Substitutions in a nanobody designed against a Parcubacteria bacterial Ig domain-containing protein

The starting design is a 116-residue nanobody (VHH) that sits across strands and adjoining loops of its target, a bacterial Ig domain-containing protein from the Parcubacteria group. All structures and binding changes here are a model's predictions for each variant, not measurements.

Target sequence: MPFFRAALIALLTLAGSYTLFETHAVLVGPELVIDSPQNGTTTADGFVAVTGHVARVVAFSIDGKTILPDKNGSFSETLVLPRGGSILTLRAADRFGHTVTKSRTIFAR

Starting design: EVQLVESGGGLVQAGGSLRLFCAASGFTISSYDTAWLRQAPGKRREWVALIRTDGSTGYADSVKDRFTISRDNAKNTVSLQMNSLKPEDTAIYFCARVESRFFALWGQGTQVTVSS

Backbone model:
Amino acid sequence: MPFFRAALIALLTLAGSYTLFETHAVLVGPELVIDSPQNGTTTADGFVAVTGHVARVVAFSIDGKTILPDKNGSFSETLVLPRGGSILTLRAADRFGHTVTKSRTIFAR
Amino acid sequence: EVQLVESGGGLVQAGGSLRLFCAASGFTISSYDTAWLRQAPGKRREWVALIRTDGSTGYADSVKDRFTISRDNAKNTVSLQMNSLKPEDTAIYFCARVESRFFALWGQGTQVTVSS
Repeated sequence: MPFFRAALIALLTLAGSYTLFETHAVLVGPELVIDSPQNGTTTADGFVAVTGHVARVVAFSIDGKTILPDKNGSFSETLVLPRGGSILTLRAADRFGHTVTKSRTIFAR
Repeated sequence: EVQLVESGGGLVQAGGSLRLFCAASGFTISSYDTAWLRQAPGKRREWVALIRTDGSTGYADSVKDRFTISRDNAKNTVSLQMNSLKPEDTAIYFCARVESRFFALWGQGTQVTVSS
């Protein structure tokens, strides 16, 4: 009888741990960190490096174009901006449909 | 159908000059911004020069005052004049068409080798 009780407790513990893990993932949401560019950056030659990382995402885009991060969640893209002010919009979504959106204002001379 | 083809690469001694060409087929080169990029062995591809539809140009700091990008609308080409070449300029050079802020159409590349 003690082995049956121990097995039942182990199964309930695994089920409870999985439930807590899934609840935490829903509550935390996706992560999007932009390392460059910073807001208000000026680029002299029209090129801008868009770098950073994501976590807990199934979809990531820059200005609506789907971008695939590397295995560590890092991204590095070079864009060519028109002269004047531009707004770059980065969007990430998790498997639950939660999204995070961040923007950067860039000026290209 | 729609493509870019680079040419003009080769072997040159340090201090020498070389001119690369990027020929467009299936579209008008002057309707898009065009960039030159390069990739040295074991390194990431890096941008080198840009010519915009309005004719304005931009250069990476490492090549400024040595490289000149230009466009010949009659020949439907973009060229890159490379002067005062250094061994660190050794790379495969690519031209690319810019679409919606991204590089979208690429050539196959042309090898430039600068011997010391």

Numbering is sequential along each chain and follows no antibody scheme. In the binder's CDR3, R101 forms a salt bridge with target D63 and a backbone-to-backbone hydrogen bond with target V80. V98 also touches target V80, F102 lies against target I62, K65, I67 and L79, and F103 covers target F47, T78 and V80. In CDR2, L50 meets target F47 and V80, R52 follows the target's L81–R83 loop, and D54 pairs with target R83. Framework W47 rests on target D45 and F47, while framework D61 lies near the like charge of target D45.

Step 1. The model suggests that G58→F in CDR2 hinders recognition of the target. Glycine only grazes target D45, whereas phenylalanine lies against both A44 and D45 in that loop. Binder S56 gains a hydrogen bond to target R83, and binder R52 loses contact with target P82. A nonpolar ring may be a poor neighbor for an aspartate that favors water. The starting design is retained.

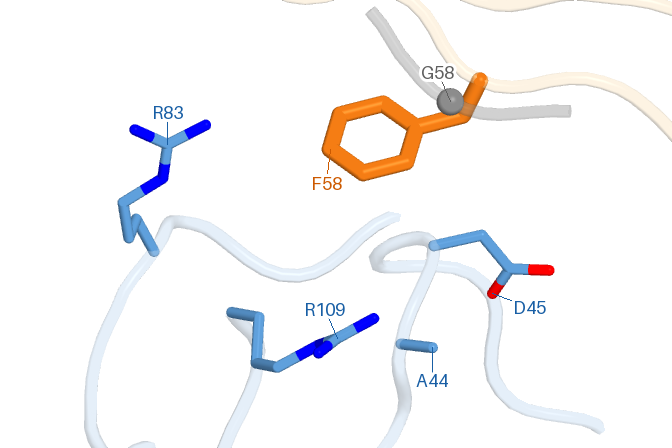
G58→F is shown near target A44, D45 and R83, with the old side chain gray, the new one orange and target residues blue. These views use one predicted model apiece and draw its polar contacts as dashes; only those that persist from model to model count as bonds in the text.

Step 2. For L50→H, D54→G and Y59→Q in CDR2, together with R101→K in CDR3, the predicted direction of binding is downward. H50 keeps target F47 and hydrogen-bonds to target D45 but leaves target V80. G54 gives up the salt bridge to target R83, and Q59 loses a marginal contact with target D45. K101 preserves the links to target D63 and V80, while binder R52 shifts from target L81 and P82 toward D45 and F47. The lost salt bridge and rearranged CDR2 contacts are plausible costs, but no substitution is isolated, and none is kept.

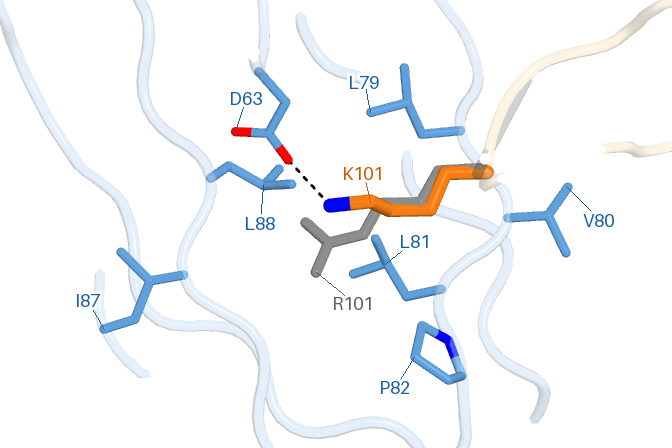
R101→K is shown with target D63, L79, V80, L81 and P82.

Step 3. Predicted affinity following L50→W in CDR2 turns out far lower. Leucine fits against the hydrophobic target residues F47 and V80, and with tryptophan the binder can no longer be placed reliably. The much larger ring probably does not fit that space. Leucine stays.

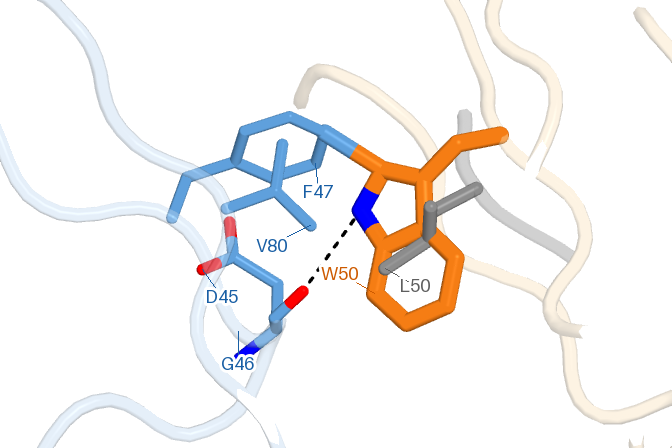
L50→W is shown with target D45, G46, F47 and V80.

Step 4. Combining R52→Y and Y59→F in CDR2 with F102→P and F103→S in CDR3 is predicted to weaken binding greatly. The set replaces the arginine along the target's L81–R83 loop, a peripheral tyrosine, and both phenylalanines covering the target's strands. No dependable bound structure results. Lost hydrophobic surface and a proline-constrained CDR3 could both contribute, and the set is dropped.

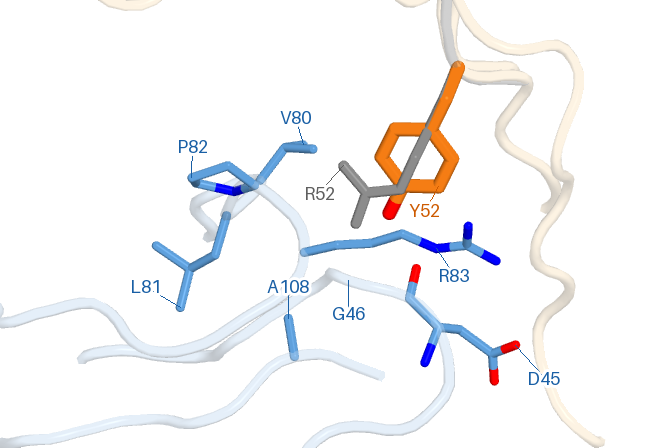
R52→Y is shown near target L81, P82 and R83, with the variant laid onto the earlier design's pose.

Step 5. Carrying D33→S in CDR1 and R52→Y, S56→G and G58→N in CDR2, the nanobody is expected to be a much weaker binder than the best design so far. Its position on the target becomes uncertain. Binder D33, S56 and G58 originally only brush target V80, R83 and D45, respectively, whereas R52 hydrogen-bonds to the backbone of target L81. That makes R52→Y a suspect, although this step cannot separate the four. None is carried forward.

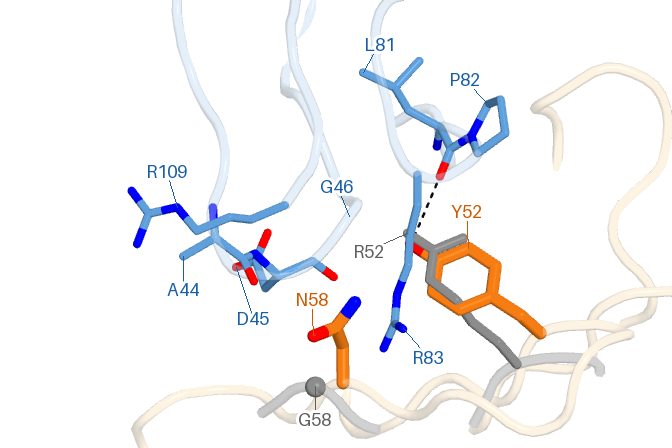
R52→Y and G58→N are shown with target A44, D45, L81, P82 and R83.

Step 6. Judged against the best design so far, the variant with L50→I, R52→G, G58→N and R101→K has a far looser modelled hold on the target. The substitutions reshape the side chain facing target F47 and V80, remove the one along target P82 and R83, add an amide near target D45 and shorten the partner of target D63. With no reliable placement, the new contacts and the share of each change are unknown. The set is discarded.

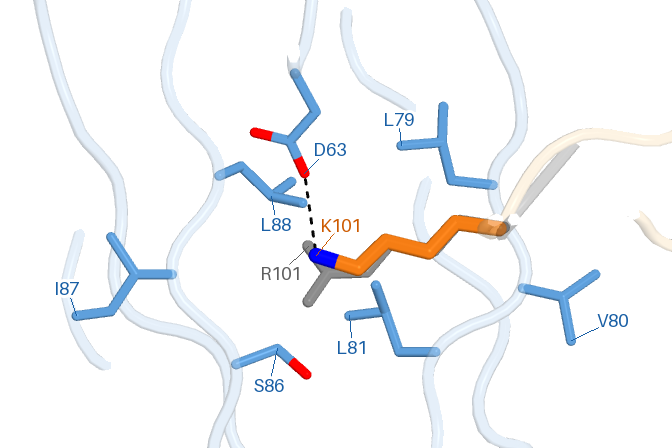
R101→K is shown with target D63, L79, V80, I87 and L88.

Step 7. The model suggests that I29→V, R52→Y, G58→N and F103→L, spread over all three CDRs, severely hinder recognition of the target. Binder I29 has no lasting contact and G58 very little, but R52 engages the target's L81–R83 loop and F103 covers target F47, T78 and V80. Altering those two is the likelier cause, although the predicted complex is too uncertain to confirm it. The starting design stands.

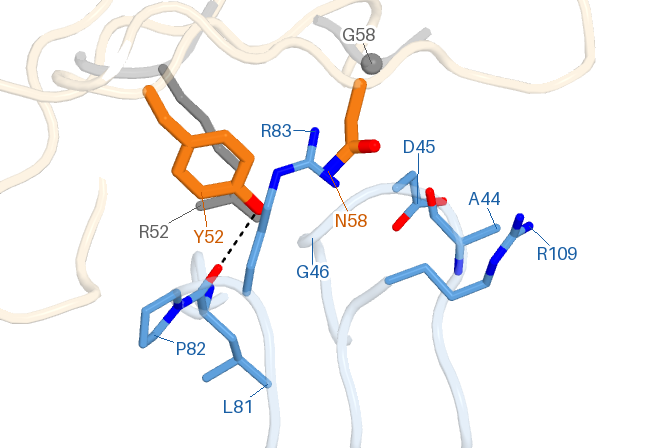
R52→Y and G58→N are shown beside target D45, G46, L81 and R83.

Step 8. With A35→L in CDR1, predicted binding moves sharply downward. Alanine just reaches target F47, and the leucine variant has no well-defined bound position. Although leucine could suit an aromatic partner, there may be no room for it here, either against the target or among neighboring binder side chains. Alanine is retained.

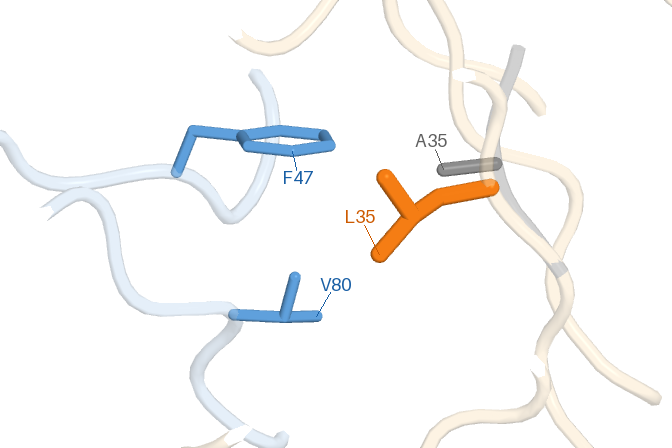
A35→L is shown with target F47 and V80.

Step 9. Computed affinity following L50→M in CDR2 turns out lower. Methionine touches target F47 and V80 just as leucine does, while binder S56 gains a hydrogen bond to target R83 and binder R52 loses target P82. These contacts do not clearly explain the decline. The more flexible methionine may fill the site less snugly, and it is not kept.

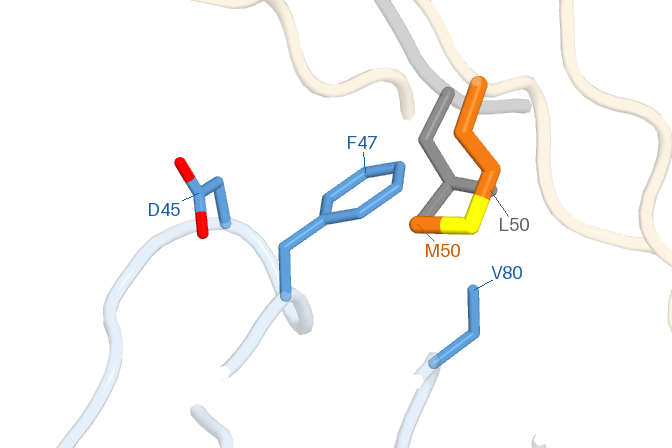
L50→M is shown with target D45, F47 and V80.

Step 10. Y59→T in CDR2 has essentially no effect on predicted binding. Tyrosine's faint contact with target D45 disappears. Binder S56 gains a hydrogen bond to target R83, while binder R52 and F102 lose target P82 and I67, respectively. Position 59 appears peripheral, and the starting design remains the best so far.

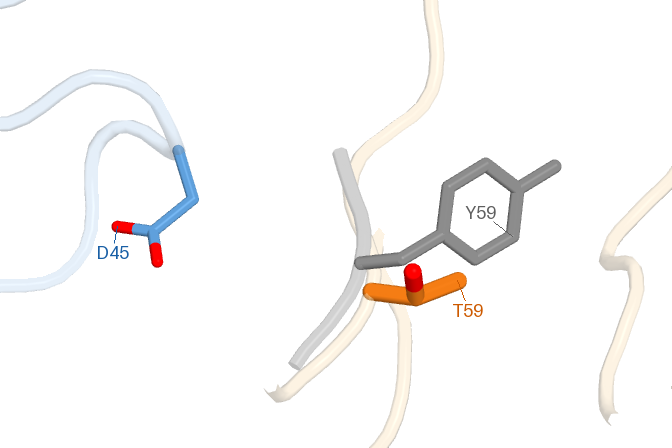
Y59→T is shown with target D45.

Step 11. Carrying R52→G alone, the nanobody is predicted to be a much weaker binder than the best design so far. The CDR2 arginine hydrogen-bonds to the backbone of target L81 and lies along target P82 and R83. With glycine, the model finds no convincing complex, which suggests that the long side chain helps anchor CDR2 to this loop. Arginine stays.

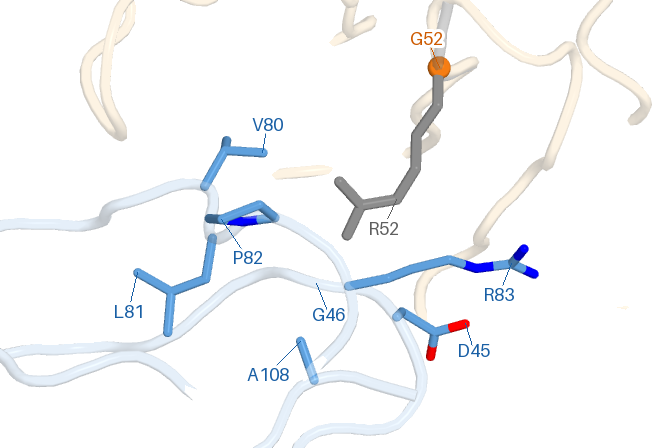
R52→G is shown near target L81, P82 and R83, with the variant laid onto the earlier design's pose.

Step 12. Judged against the best design so far, the R101→K variant's modelled hold on the target is firmer. In CDR3, lysine keeps the salt bridge to target D63, the backbone hydrogen bond with target V80 and contact with target L79 and L81. It gains target P82 while giving up target L88 and a hydrogen bond to the backbone of target I87. Its smaller charged group may fit more easily among these nonpolar residues. The substitution is carried forward, and its presence in steps 2 and 6 is unlikely to explain those declines by itself.

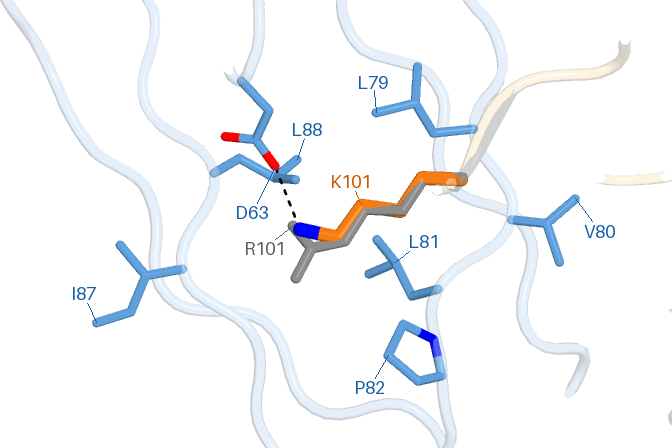
R101→K is shown with target D63, L79, V80, L81, P82, I87 and L88.

Step 13. The model suggests that D33→Y in CDR1 does not appreciably affect recognition of the target. Aspartate scarcely reaches target V80, whereas tyrosine rests on target V80 and P82. However, binder R52 loses its hydrogen bond to target L81, and binder K101 loses target P82. The gains and losses may cancel, and the substitution is not adopted at this step.

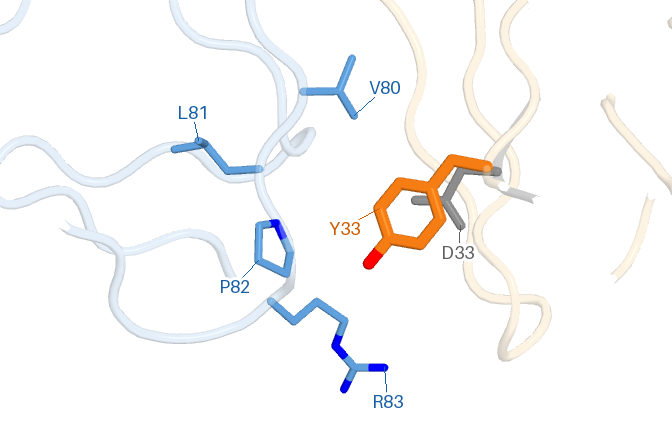
D33→Y is shown with target V80, L81, P82 and R83.

Step 14. For A104→D in CDR3, the predicted direction of binding is upward. Neither residue makes a lasting contact with the target. Elsewhere, binder S56 gains a hydrogen bond to target R83, and binder R52 comes close to that residue's like charge. The contacts do not explain the gain, since the same hydrogen bond appears without improvement in steps 1, 9 and 10. An indirect effect on CDR3 shape is possible. D104 is carried forward with K101.

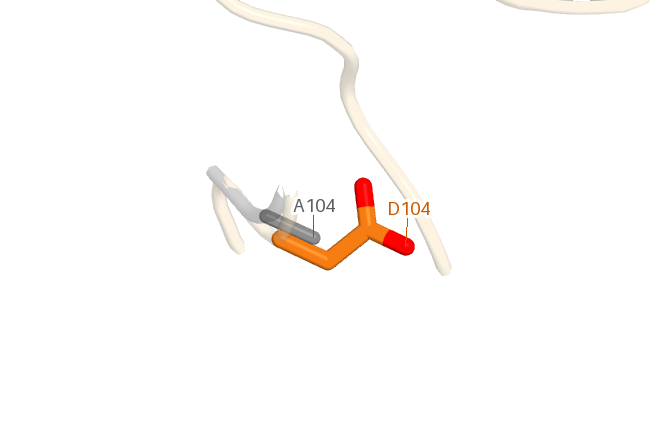
A104→D is shown with no target residue close enough to be drawn.

Step 15. Predicted affinity following F103→K in CDR3 turns out far lower. Phenylalanine covers target F47, T78 and V80, while lysine only skims target K65 and T78. Binder K101 picks up target L88, but this does not compensate. A charged, flexible side chain seems a poor replacement for a ring on this largely hydrophobic patch, and F103 is retained.

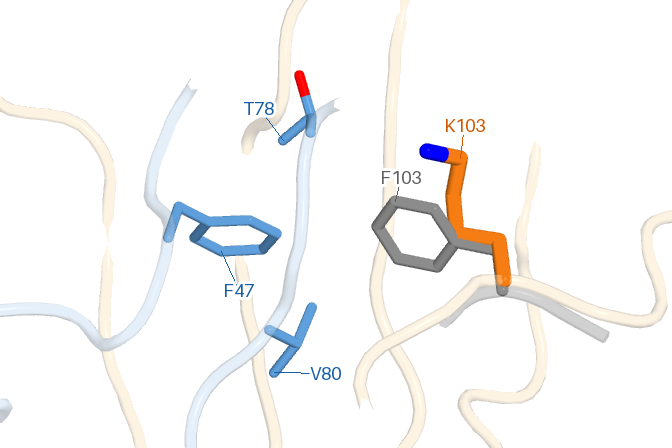
F103→K is shown with target F47, T78 and V80.

Step 16. Together, L50→F, R52→Y and Y59→H in CDR2 and V98→N in CDR3 greatly weaken predicted binding. The set enlarges the side chain facing target F47, replaces the arginine bonded to target L81, alters a marginal contact with target D45 and puts a polar group where valine meets target V80. Crowding and lost hydrophobic contact are both plausible, but there is no trustworthy complex in which to check them. None of the four is kept.

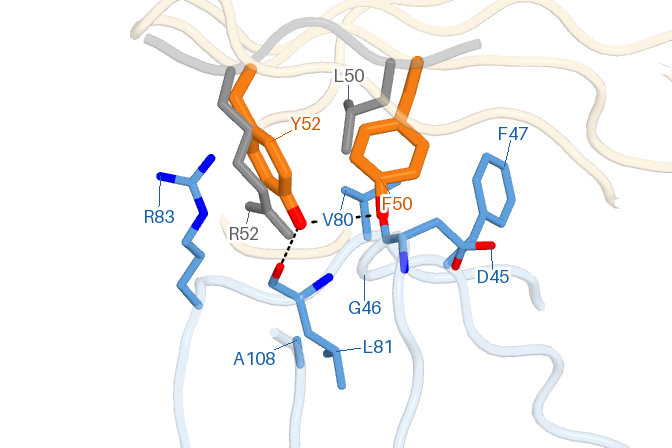
R52→Y and L50→F are shown with target D45, F47, V80, L81 and R83.

Step 17. With R52→Y as its only new substitution, the nanobody is expected to bind much more weakly than the best design so far. Tyrosine keeps the hydrogen bond to the backbone of target L81 and lies against target R83 without arginine's like charge. Binder L50 and K101 also gain target G46 and L88, respectively. These seemingly favorable contacts do not account for the loss. The result does suggest that R52→Y contributes to the declines in steps 4, 5, 7 and 16. Arginine stays.

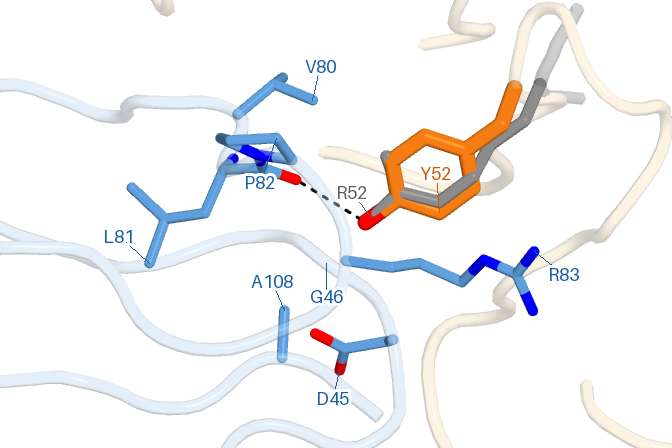
R52→Y is shown with target D45, G46, L81, P82 and R83.

Step 18. Judged against the best design so far, the variant with D33→Y in CDR1 and S56→G, T57→I and G58→H in CDR2 has a firmer predicted hold on the target. Y33 rests on target V80 and P82, G56 gives up the hydrogen bond to target R83, and I57, like threonine, makes no lasting contact. H58 lies against target D45, whose backbone gains a hydrogen bond from binder R52. Binder A35 and F103 lose contact with target F47. Polar histidine may suit target D45 better than the phenylalanine of step 1, but no single substitution can be credited, and D33→Y alone is neutral in step 13. All four are kept.

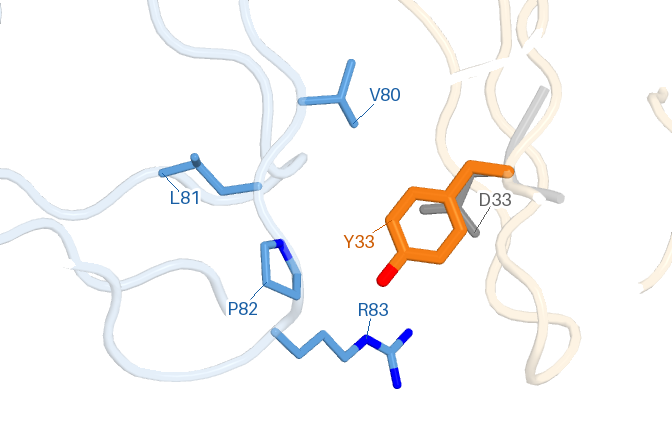
D33→Y is shown beside target V80, L81, P82 and R83.

The overall best design is that of step 18. It carries D33→Y, S56→G, T57→I, G58→H, R101→K and A104→D, has a confidently modelled interface, and is predicted to bind far better than the starting design.

Final design: EVQLVESGGGLVQAGGSLRLFCAASGFTISSYYTAWLRQAPGKRREWVALIRTDGGIHYADSVKDRFTISRDNAKNTVSLQMNSLKPEDTAIYFCARVESKFFDLWGQGTQVTVSS

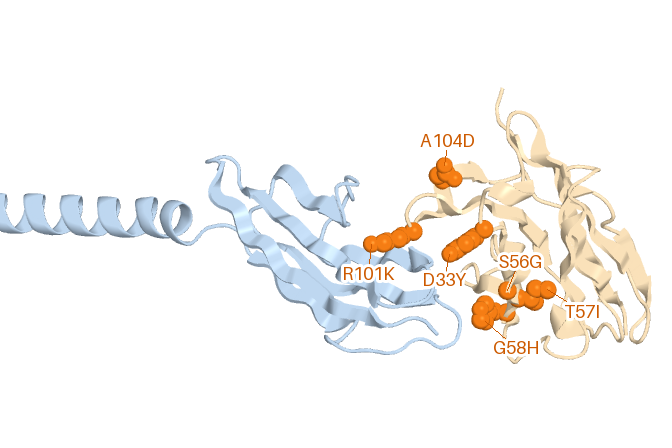
The whole final complex is shown with the target pale blue, the binder pale orange and the side chains that differ from the start as orange spheres.

The predictions favor a binder that covers the target's strand surface around F47, L79 and V80 with hydrophobic side chains, here W47, L50, V98, F102 and F103. Leucine is preferred at binder position 50, phenylalanine at 103 and small alanine at 35. Around this patch, the favored design has K101 pairing with target D63 and bonding through its backbone to target V80, R52 bonding to the backbones of target D45 and L81, and D54 pairing with target R83. Binder Y33 and H58 extend the interface but are favored only as part of a combination, and D104 helps without lasting target contact. The predictions argue against replacing binder R52 with glycine or tyrosine, adding bulk at 35 or 50, using methionine at 50 or phenylalanine at 58, and exchanging the ring at 103 for a charged lysine.